# Designing a minibinder for an EthD domain-containing protein

The target is an EthD domain-containing protein from Flavobacteriaceae.

Target sequence: MVKYLTFAKRKDGMSHEDFAHYYANQHTPLCVELLPILKKCTIRRNFLLGNQIIYPQDFSGELEYDVVTESIWSDPKDFNQFLEDINNTEIQAKINEDEKNLFKPGSIRVVMVEVSEHKNE

Starting binder, 94 residues: NAIADLLLALFFLYFGISQLDTLVDAGGAITRDEFEEQLDRLEERVDRAAERLEEARDDGDGDDDDAYDRIGAQLDLYRRQLDRIAERFEEQNQ

Here is the predicted structure of the unmutated complex.
């Protein structure tokens, strides 16, 4: 299994609702269209509810991110195929251009993760 | 294996170059010191990936030459992209 997290903040002037709608219905479908191997990837978008911060209760700032997206590849061979497919400047340019429609410039962080899971059975 | 590691390095470079490009395109979103630091890091990573590519190519028996050629071409394109990003930064910060 290969998993990474993508952190991003919505662009200025975009509501949370419009951001979530665009990401789910425009941006991700475009990426899948350009890179069909992404149908093998489980993509989970976790939109942070900045008005429901549980802790600290006196938080006075704005959260650094609006979304944490999980990308999960069950088979590492499919991830390797994705690495080959995204190595295409025309595809990269189209994805990067669309990112300007929803993400704050320079806000994206991507980090590989090691998963530790606790199942209570 | 060497090819999988090199492709992963290209993936990381893609994100780094994309984010620097977006910051420059936005205008005023990055200081000169921040820009120069990020540009230097990205250029160093491109150079290291190119060194790793040549080491992998020298150690191989030629079976993977097409894959190495594609990786090399992409590194050349990334270097040209970084040059263009730097030119745009200078135009905006006169």
């Amino acid at each position: 299994m290969v998993k990474y997290l993508t952190f991003a903040k919505r662009k200025d002037g975009m509501s949370h609702e419009d951001f979530a709608h665009y990401y789910a219905n425009q941006h991700t479908p475009l990426c899948v269209e350009l890179l069909p191997i992404l149908k093998k990837c489980t993509i989970r978008r976790n939109f942070l509810l900045g008005n429901q911060i549980i802790y600290p209760q006196d938080f006075s700032g704005e959260l650094e991110y609006d979304v944490v997206t999980e990308s999960i590849w069950s088979d590492p061979k499919d991830f390797n195929q994705f690495l080959e497919d995204i190595n295409n400047t025309e595809i990269q340019a189209k994805i990067n251009e669309d990112e300007k429609n929803l993400f704050k410039p320079g806000s994206i962080r991507v980090v590989m993760v090691e998963v530790s899971e606790h199942k209570n059975e | 294996n060497a090819i999988a590691d090199l492709l992963l390095a290209l993936f990381f470079l893609y994100f780094g170059i994309s984010q620097l490009d977006t910051l420059v395109d936005a205008g005023g979103a990055i200081t000169r010191d921040e820009f120069e630091e990020q540009l230097d890091r990205l250029e160093e990573r491109v150079d290291r990936a190119a060194e790793r590519l040549e080491e992998a190519r020298d150690d191989g028996d030629g079976d993977d030459d097409d894959a190495y050629d594609r990786i090399g071409a992409q590194l050349d394109l990334y270097r040209r992209q970084l040059d263009r990003i730097a030119e745009r930064f200078e135009e905006q910060n006169q």

All structures and outcomes here are computed predictions rather than measurements.

## The first helix

Binder Thr22 rests against target Pro105. Is the T22A design better, worse or tied?

Better, by prediction, and it becomes the parent sequence. Alanine keeps the proline contact, while binder Gln19 gains hydrogen bonds to the backbone of target Gly106 and Ser107. The smaller side chain may let the helix settle closer to this loop.

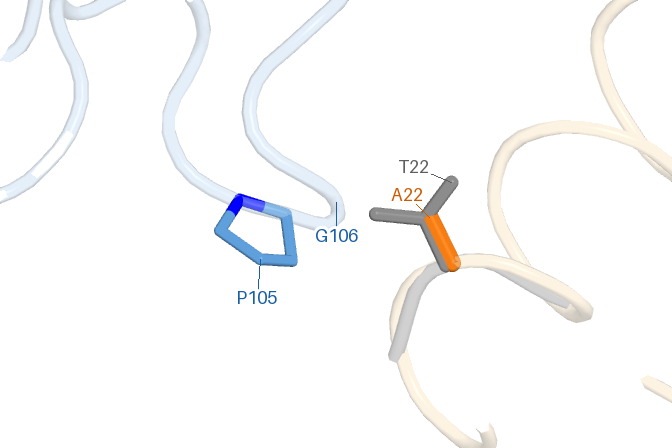
T22A beside target Pro105 and Gly106, with the old side chain gray, the new one orange and target residues blue. The close-ups each come from a single predicted structure, whose polar contacts are dashed; a bond that most other predictions lack is treated as absent in the text.

Binder Leu23 lies against target Pro105 and Gly106. Does L23F cost any binding?

Yes, predicted binding falls. Phenylalanine reaches only Gly106, and binder Gln19 loses its bond to target Ser107. The rigid ring probably fits this loop less well than leucine.

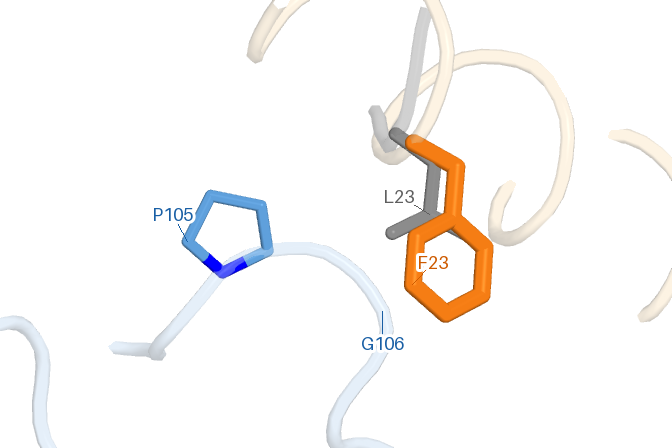
L23F with target Pro105 and Gly106.

Binder Leu8 packs against target Phe79 and Leu83. Might L8W make a weaker binder?

Yes, a weaker one is predicted. Tryptophan leaves both partners for target Met112, which binder Phe12 no longer touches. The large ring seems to displace a neighbor instead of filling leucine's place.

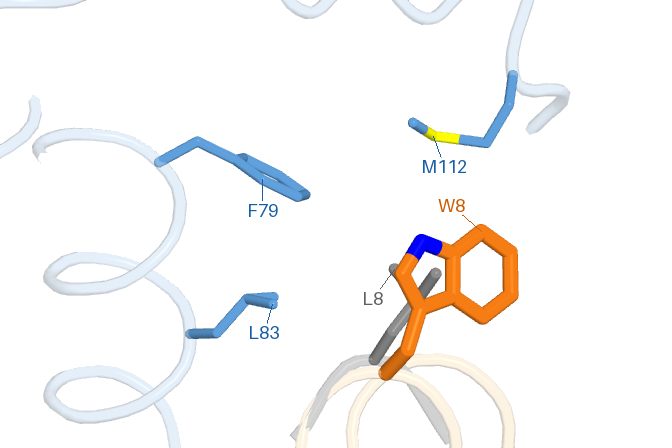
L8W with target Phe79, Leu83 and Met112.

Binder Ser18 hydrogen-bonds to target Asn96, while binder Gln19 contacts the target's Gly106 to Ile108 stretch and makes three backbone bonds there. Do S18Q and Q19V together improve or worsen binding?

They worsen it in the model. Gln18 touches Asn96 and bonds to target Glu99. Val19 still meets Gly106 and Ile108, but its side chain cannot hydrogen-bond, and binder Leu23 slips off target Pro105. The lost backbone bonds are a likely cause, though this pair cannot isolate them.

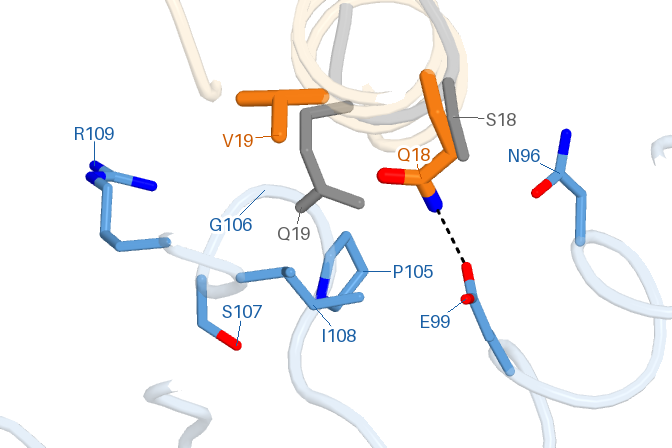
S18Q and Q19V with target Asn96, Glu99 and Pro105 through Arg109.

## The third helix near target Thr89

Binder Gln81 only grazes target Thr89. Does Q81E come out ahead, behind or level?

Level, as predicted, so the parent sequence stays. Glutamate makes no lasting contact with the target, suggesting that this position is too peripheral to matter much.

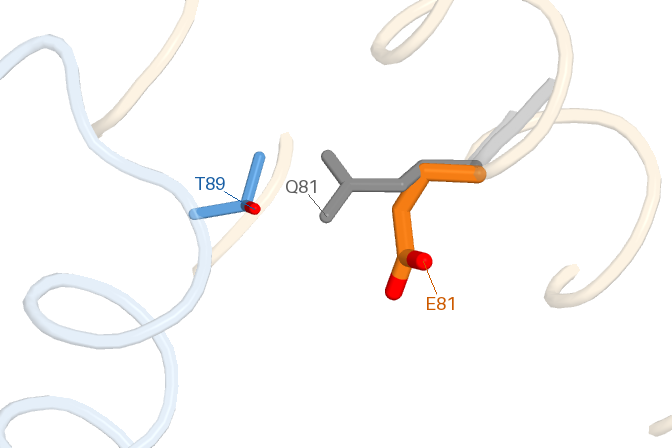
Q81E with target Thr89.

Binder Leu77 also just brushes target Thr89. Is any binding lost with L77V?

No, predicted binding holds. Valine packs against Thr89, and binder Gln74 gains a hydrogen bond to it. These contacts bring no clear benefit, and the mutation is not kept.

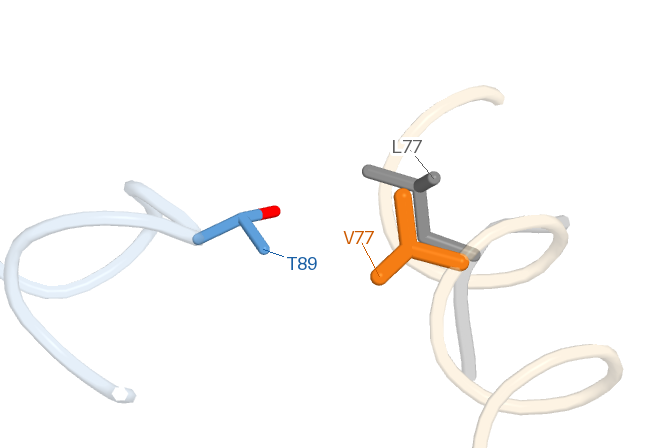
L77V with target Thr89.

## The middle of the first helix

Binder Leu10 skims target Asn87, while binder Tyr14 lies against target Ile86, Gln92 and Asn96, hydrogen-bonding to the last. Would L10E with Y14I weaken the binder?

Yes, it is predicted to be far weaker. Glu10 bonds to Asn87 and binder Ser18 to target Glu99, but Ile14 retains only Gln92. Losing the ring's reach plausibly outweighs the new bonds, although the added charge could also contribute.

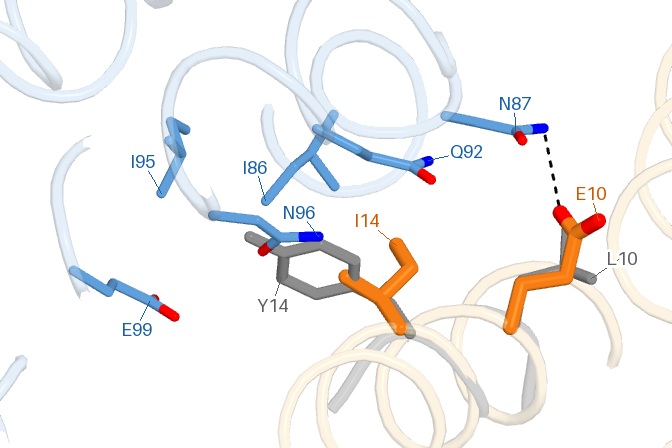
L10E and Y14I with target Ile86, Asn87, Gln92, Ile95, Asn96 and Glu99.

Binder Phe15 sits against target Val110. Does F15S help or hurt binding?

Neither; the prediction looks neutral, and the parent sequence stands. Serine hardly reaches Val110, so the ring apparently contributes little despite its hydrophobic contact.

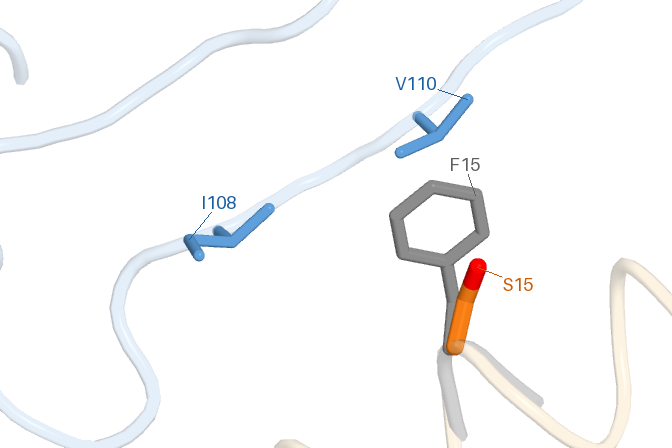
F15S with target Ile108 and Val110.

## Polar contacts around the interface

Binder Asp25 forms a salt bridge with target Lys100. Is D25Q a gain, a loss or a tie?

A predicted tie, so aspartate stays. Glutamine hydrogen-bonds to the lysine, while binder Ser18 loses its bond to target Asn96. A neutral polar partner seems sufficient for Lys100, perhaps because water weakens exposed charge pairs.

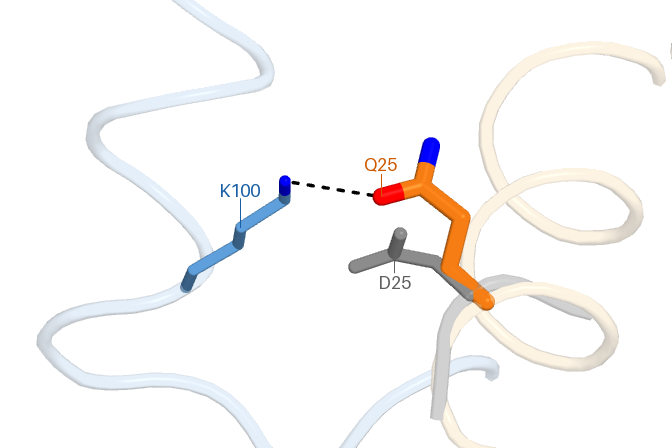
D25Q with target Lys100.

Binder Gln74, on the third helix, leans on target Asn87. Does Q74K sacrifice any binding?

No, it gains predicted binding and joins T22A in the parent sequence. Lysine keeps the contact and adds hydrogen bonds to the Asn87 backbone and to target Thr89 and Gln92. Its long, flexible chain probably places the amino group among several acceptors at once.

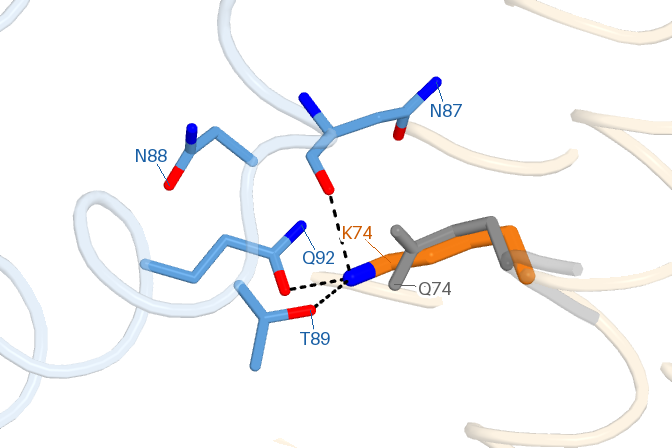
Q74K with target Asn87, Asn88, Thr89 and Gln92.

Binder Ala22 touches target Pro105, and binder Tyr78 hydrogen-bonds to target Gln92. Do A22Q and Y78R together leave the binder weaker?

Yes, much weaker in the model. Gln22 keeps Pro105 and bonds to target Glu99 and the Gly106 backbone, but Arg78 only brushes target Asn87, Thr89 and Gln92. Binder Lys74 loses its Thr89 bond, and binder Phe11 and Tyr14 lose packing against target Tyr4 and Asn96, respectively. Either mutation could be unsettling the wider fit.

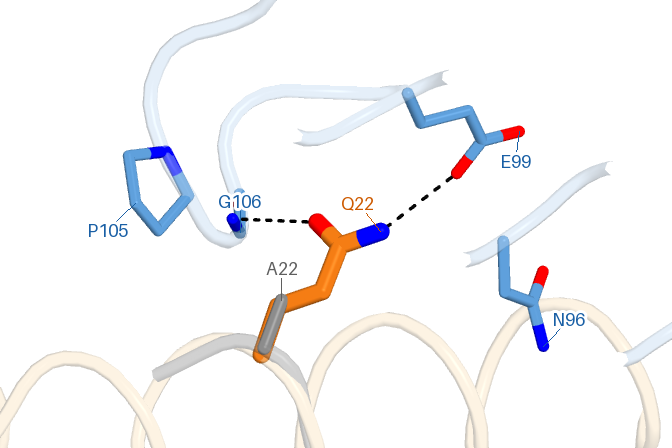
A22Q with target Asn96, Glu99, Pro105 and Gly106.

Binder Ala4 makes slight contact with target Asn80 and Leu83, while binder Glu55, on the second helix, has no stable target contact. Do A4D and E55R improve or worsen binding?

Neither, by prediction, and they are not kept. Asp4 bonds to Asn80, and Arg55 also makes no stable contact. One extra bond at the edge may do little more than replace a bond to water.

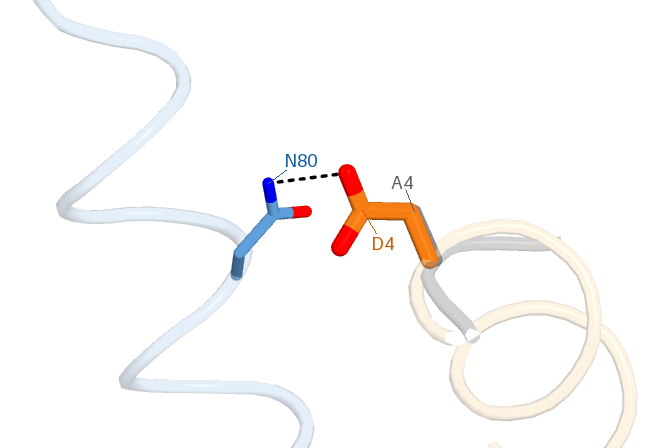
A4D with target Asn80.

## Along the first helix

Binder Gln19 bonds to the backbone of target Gly106, Ser107 and Ile108. Is Q19L alone better, worse or even?

Worse, the model predicts. Leucine touches only Gly106, and binder Leu23 again loses target Pro105. Together with the valine design, this suggests that the exposed backbone needs a hydrogen-bonding partner, such as glutamine's amide.

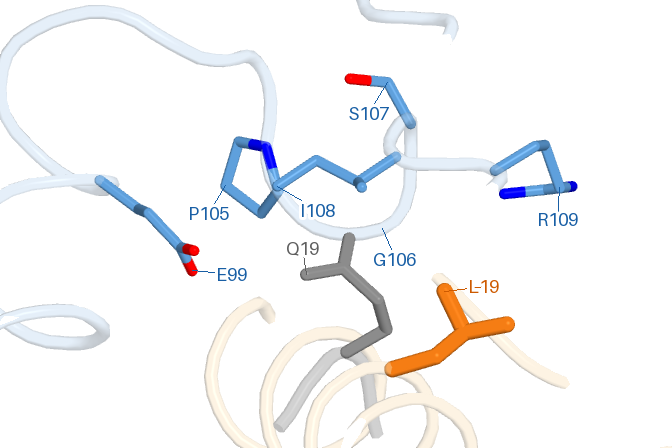
Q19L with target Glu99 and Pro105 through Arg109.

Binder Leu7 packs against target Leu83 and Glu84, and binder Leu10 lightly touches target Asn87. Do L7P and L10V cost binding?

Yes, the predicted loss is large. Pro7 keeps only Leu83, while Val10 still grazes Asn87. Binder Leu8 loses Leu83, and binder Phe11 loses target Tyr4. Proline lacks the backbone NH that helps hold a helix together, making it the likelier cause, though valine is also a poorer helix former than leucine.

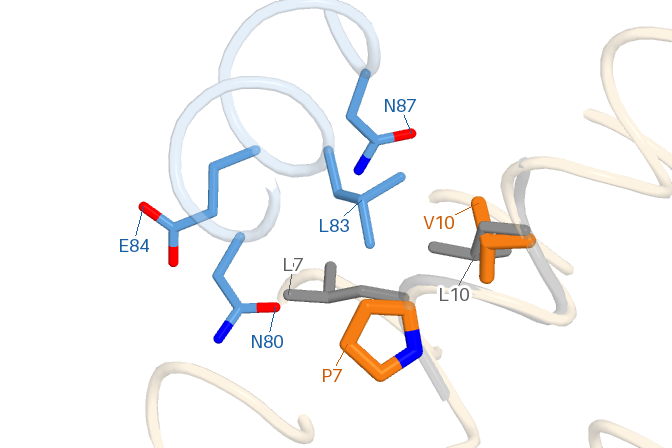
L7P and L10V with target Asn80, Leu83, Glu84 and Asn87.

Binder Ala4 is only loosely in touch with target Asn80 and Leu83. Might A4H weaken the binder?

Not weaker, just equivalent in the prediction, so alanine stays. Histidine meets target Phe79 and bonds to Asn80, while binder Phe11 loses target Ile86. As with aspartate, added contact here seems to count for little.

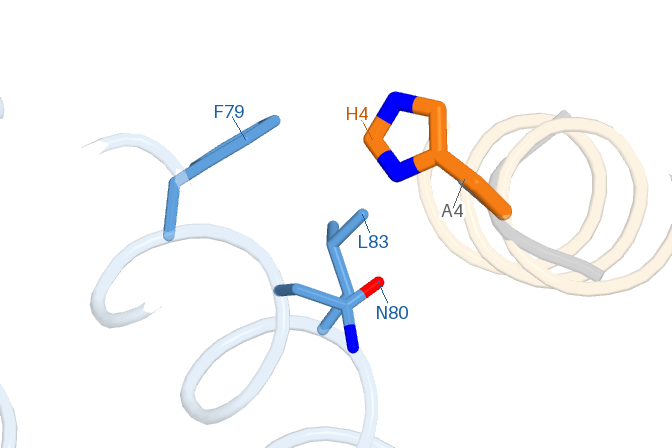
A4H with target Phe79, Asn80 and Leu83.

## The aromatic side chains

Binder Tyr78 hydrogen-bonds to target Gln92. Does Y78T improve or worsen binding?

It worsens predicted binding. Threonine makes no sustained target contact, and binder Lys74 loses its bond to the target Asn87 backbone, although binder Ser18 gains one to target Glu99. Since arginine also misses the Gln92 bond, tyrosine's rigid ring probably serves to position its hydroxyl and may steady Lys74.

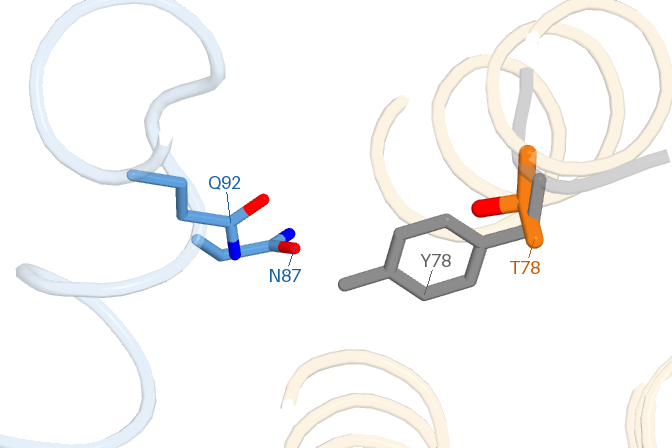
Y78T with target Asn87 and Gln92.

Binder Phe11 nestles among target Tyr4, Phe82, Leu83 and Ile86. Does F11H rate as better, worse or tied?

Far worse, by prediction. Histidine keeps three partners but loses Tyr4, and binder Ser18 loses its bond to target Asn96. A smaller, polar ring is probably costly to bury in this hydrophobic patch.

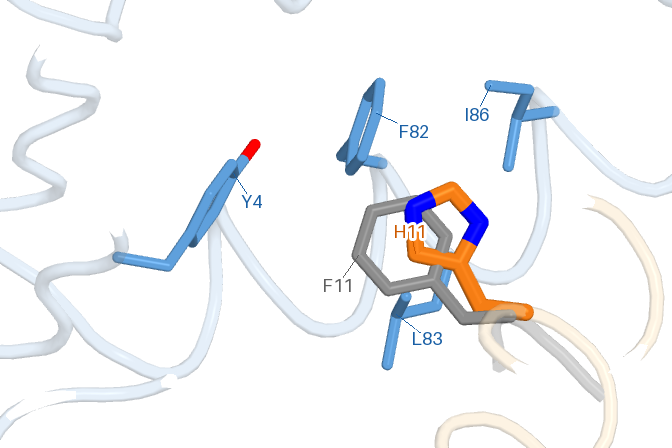
F11H with target Tyr4, Phe82, Leu83 and Ile86.

Binder Tyr14 contacts target Ile86 and Gln92 and bonds to target Asn96, while binder Phe15 rests on target Val110. Is binding lost with Y14W and F15R together?

No, predicted binding improves, and both enter the parent sequence. Trp14 keeps Ile86, Gln92 and the Asn96 bond while reaching target Ile95. Arg15 retains Val110, bonds to Asn96 and forms a salt bridge with target Glu99. Binder Phe12 also gains Val110, though binder Phe11 loses Ile86 and binder Ser18 its Asn96 bond. The larger ring and the charge pairing could both help, but their shares cannot be separated.

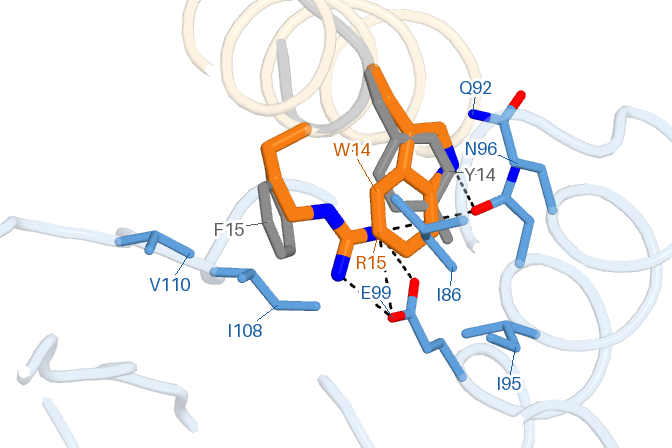
Y14W and F15R with target Ile86, Gln92, Ile95, Asn96, Glu99, Ile108 and Val110.

## The whole interface

The best design combines Y14W, F15R, T22A and Q74K. Its interface is modelled with confidence, and it is predicted to bind far better than the starting sequence.

Its sequence: NAIADLLLALFFLWRGISQLDALVDAGGAITRDEFEEQLDRLEERVDRAAERLEEARDDGDGDDDDAYDRIGAKLDLYRRQLDRIAERFEEQNQ

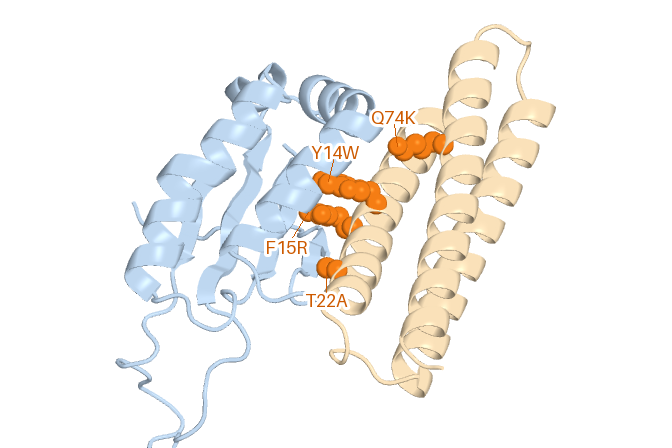
The final complex, with the target pale blue, the binder pale orange and the side chains that differ from the start as orange spheres.

What does this target want from a binder?

The predictions favor an unbroken first helix with a hydrophobic face. Binder Leu7, Leu8, Phe11 and Phe12 cover the patch formed by target Tyr4, Phe79, Phe82, Leu83, Val110 and Met112. Beside it, they favor a large hydrogen-bonding aromatic at binder position 14, paired with arginine at 15 facing target Glu99.

At the target's Pro105 to Ile108 loop, they favor binder Gln19 for backbone bonds, a small residue at 22 and leucine at 23. On the binder's third helix, Lys74 and Tyr78 supply polar contacts around target Asn87, Thr89 and Gln92. Binder positions 4, 25, 55, 77 and 81 tolerate the mutations tried.

The predictions disfavor bulky rings at binder positions 8 and 23, a polar ring at 11, a hydrophobic side chain at 19 and a short one at 78. Proline at 7 and isoleucine at 14 also look risky, though each appears only alongside another mutation.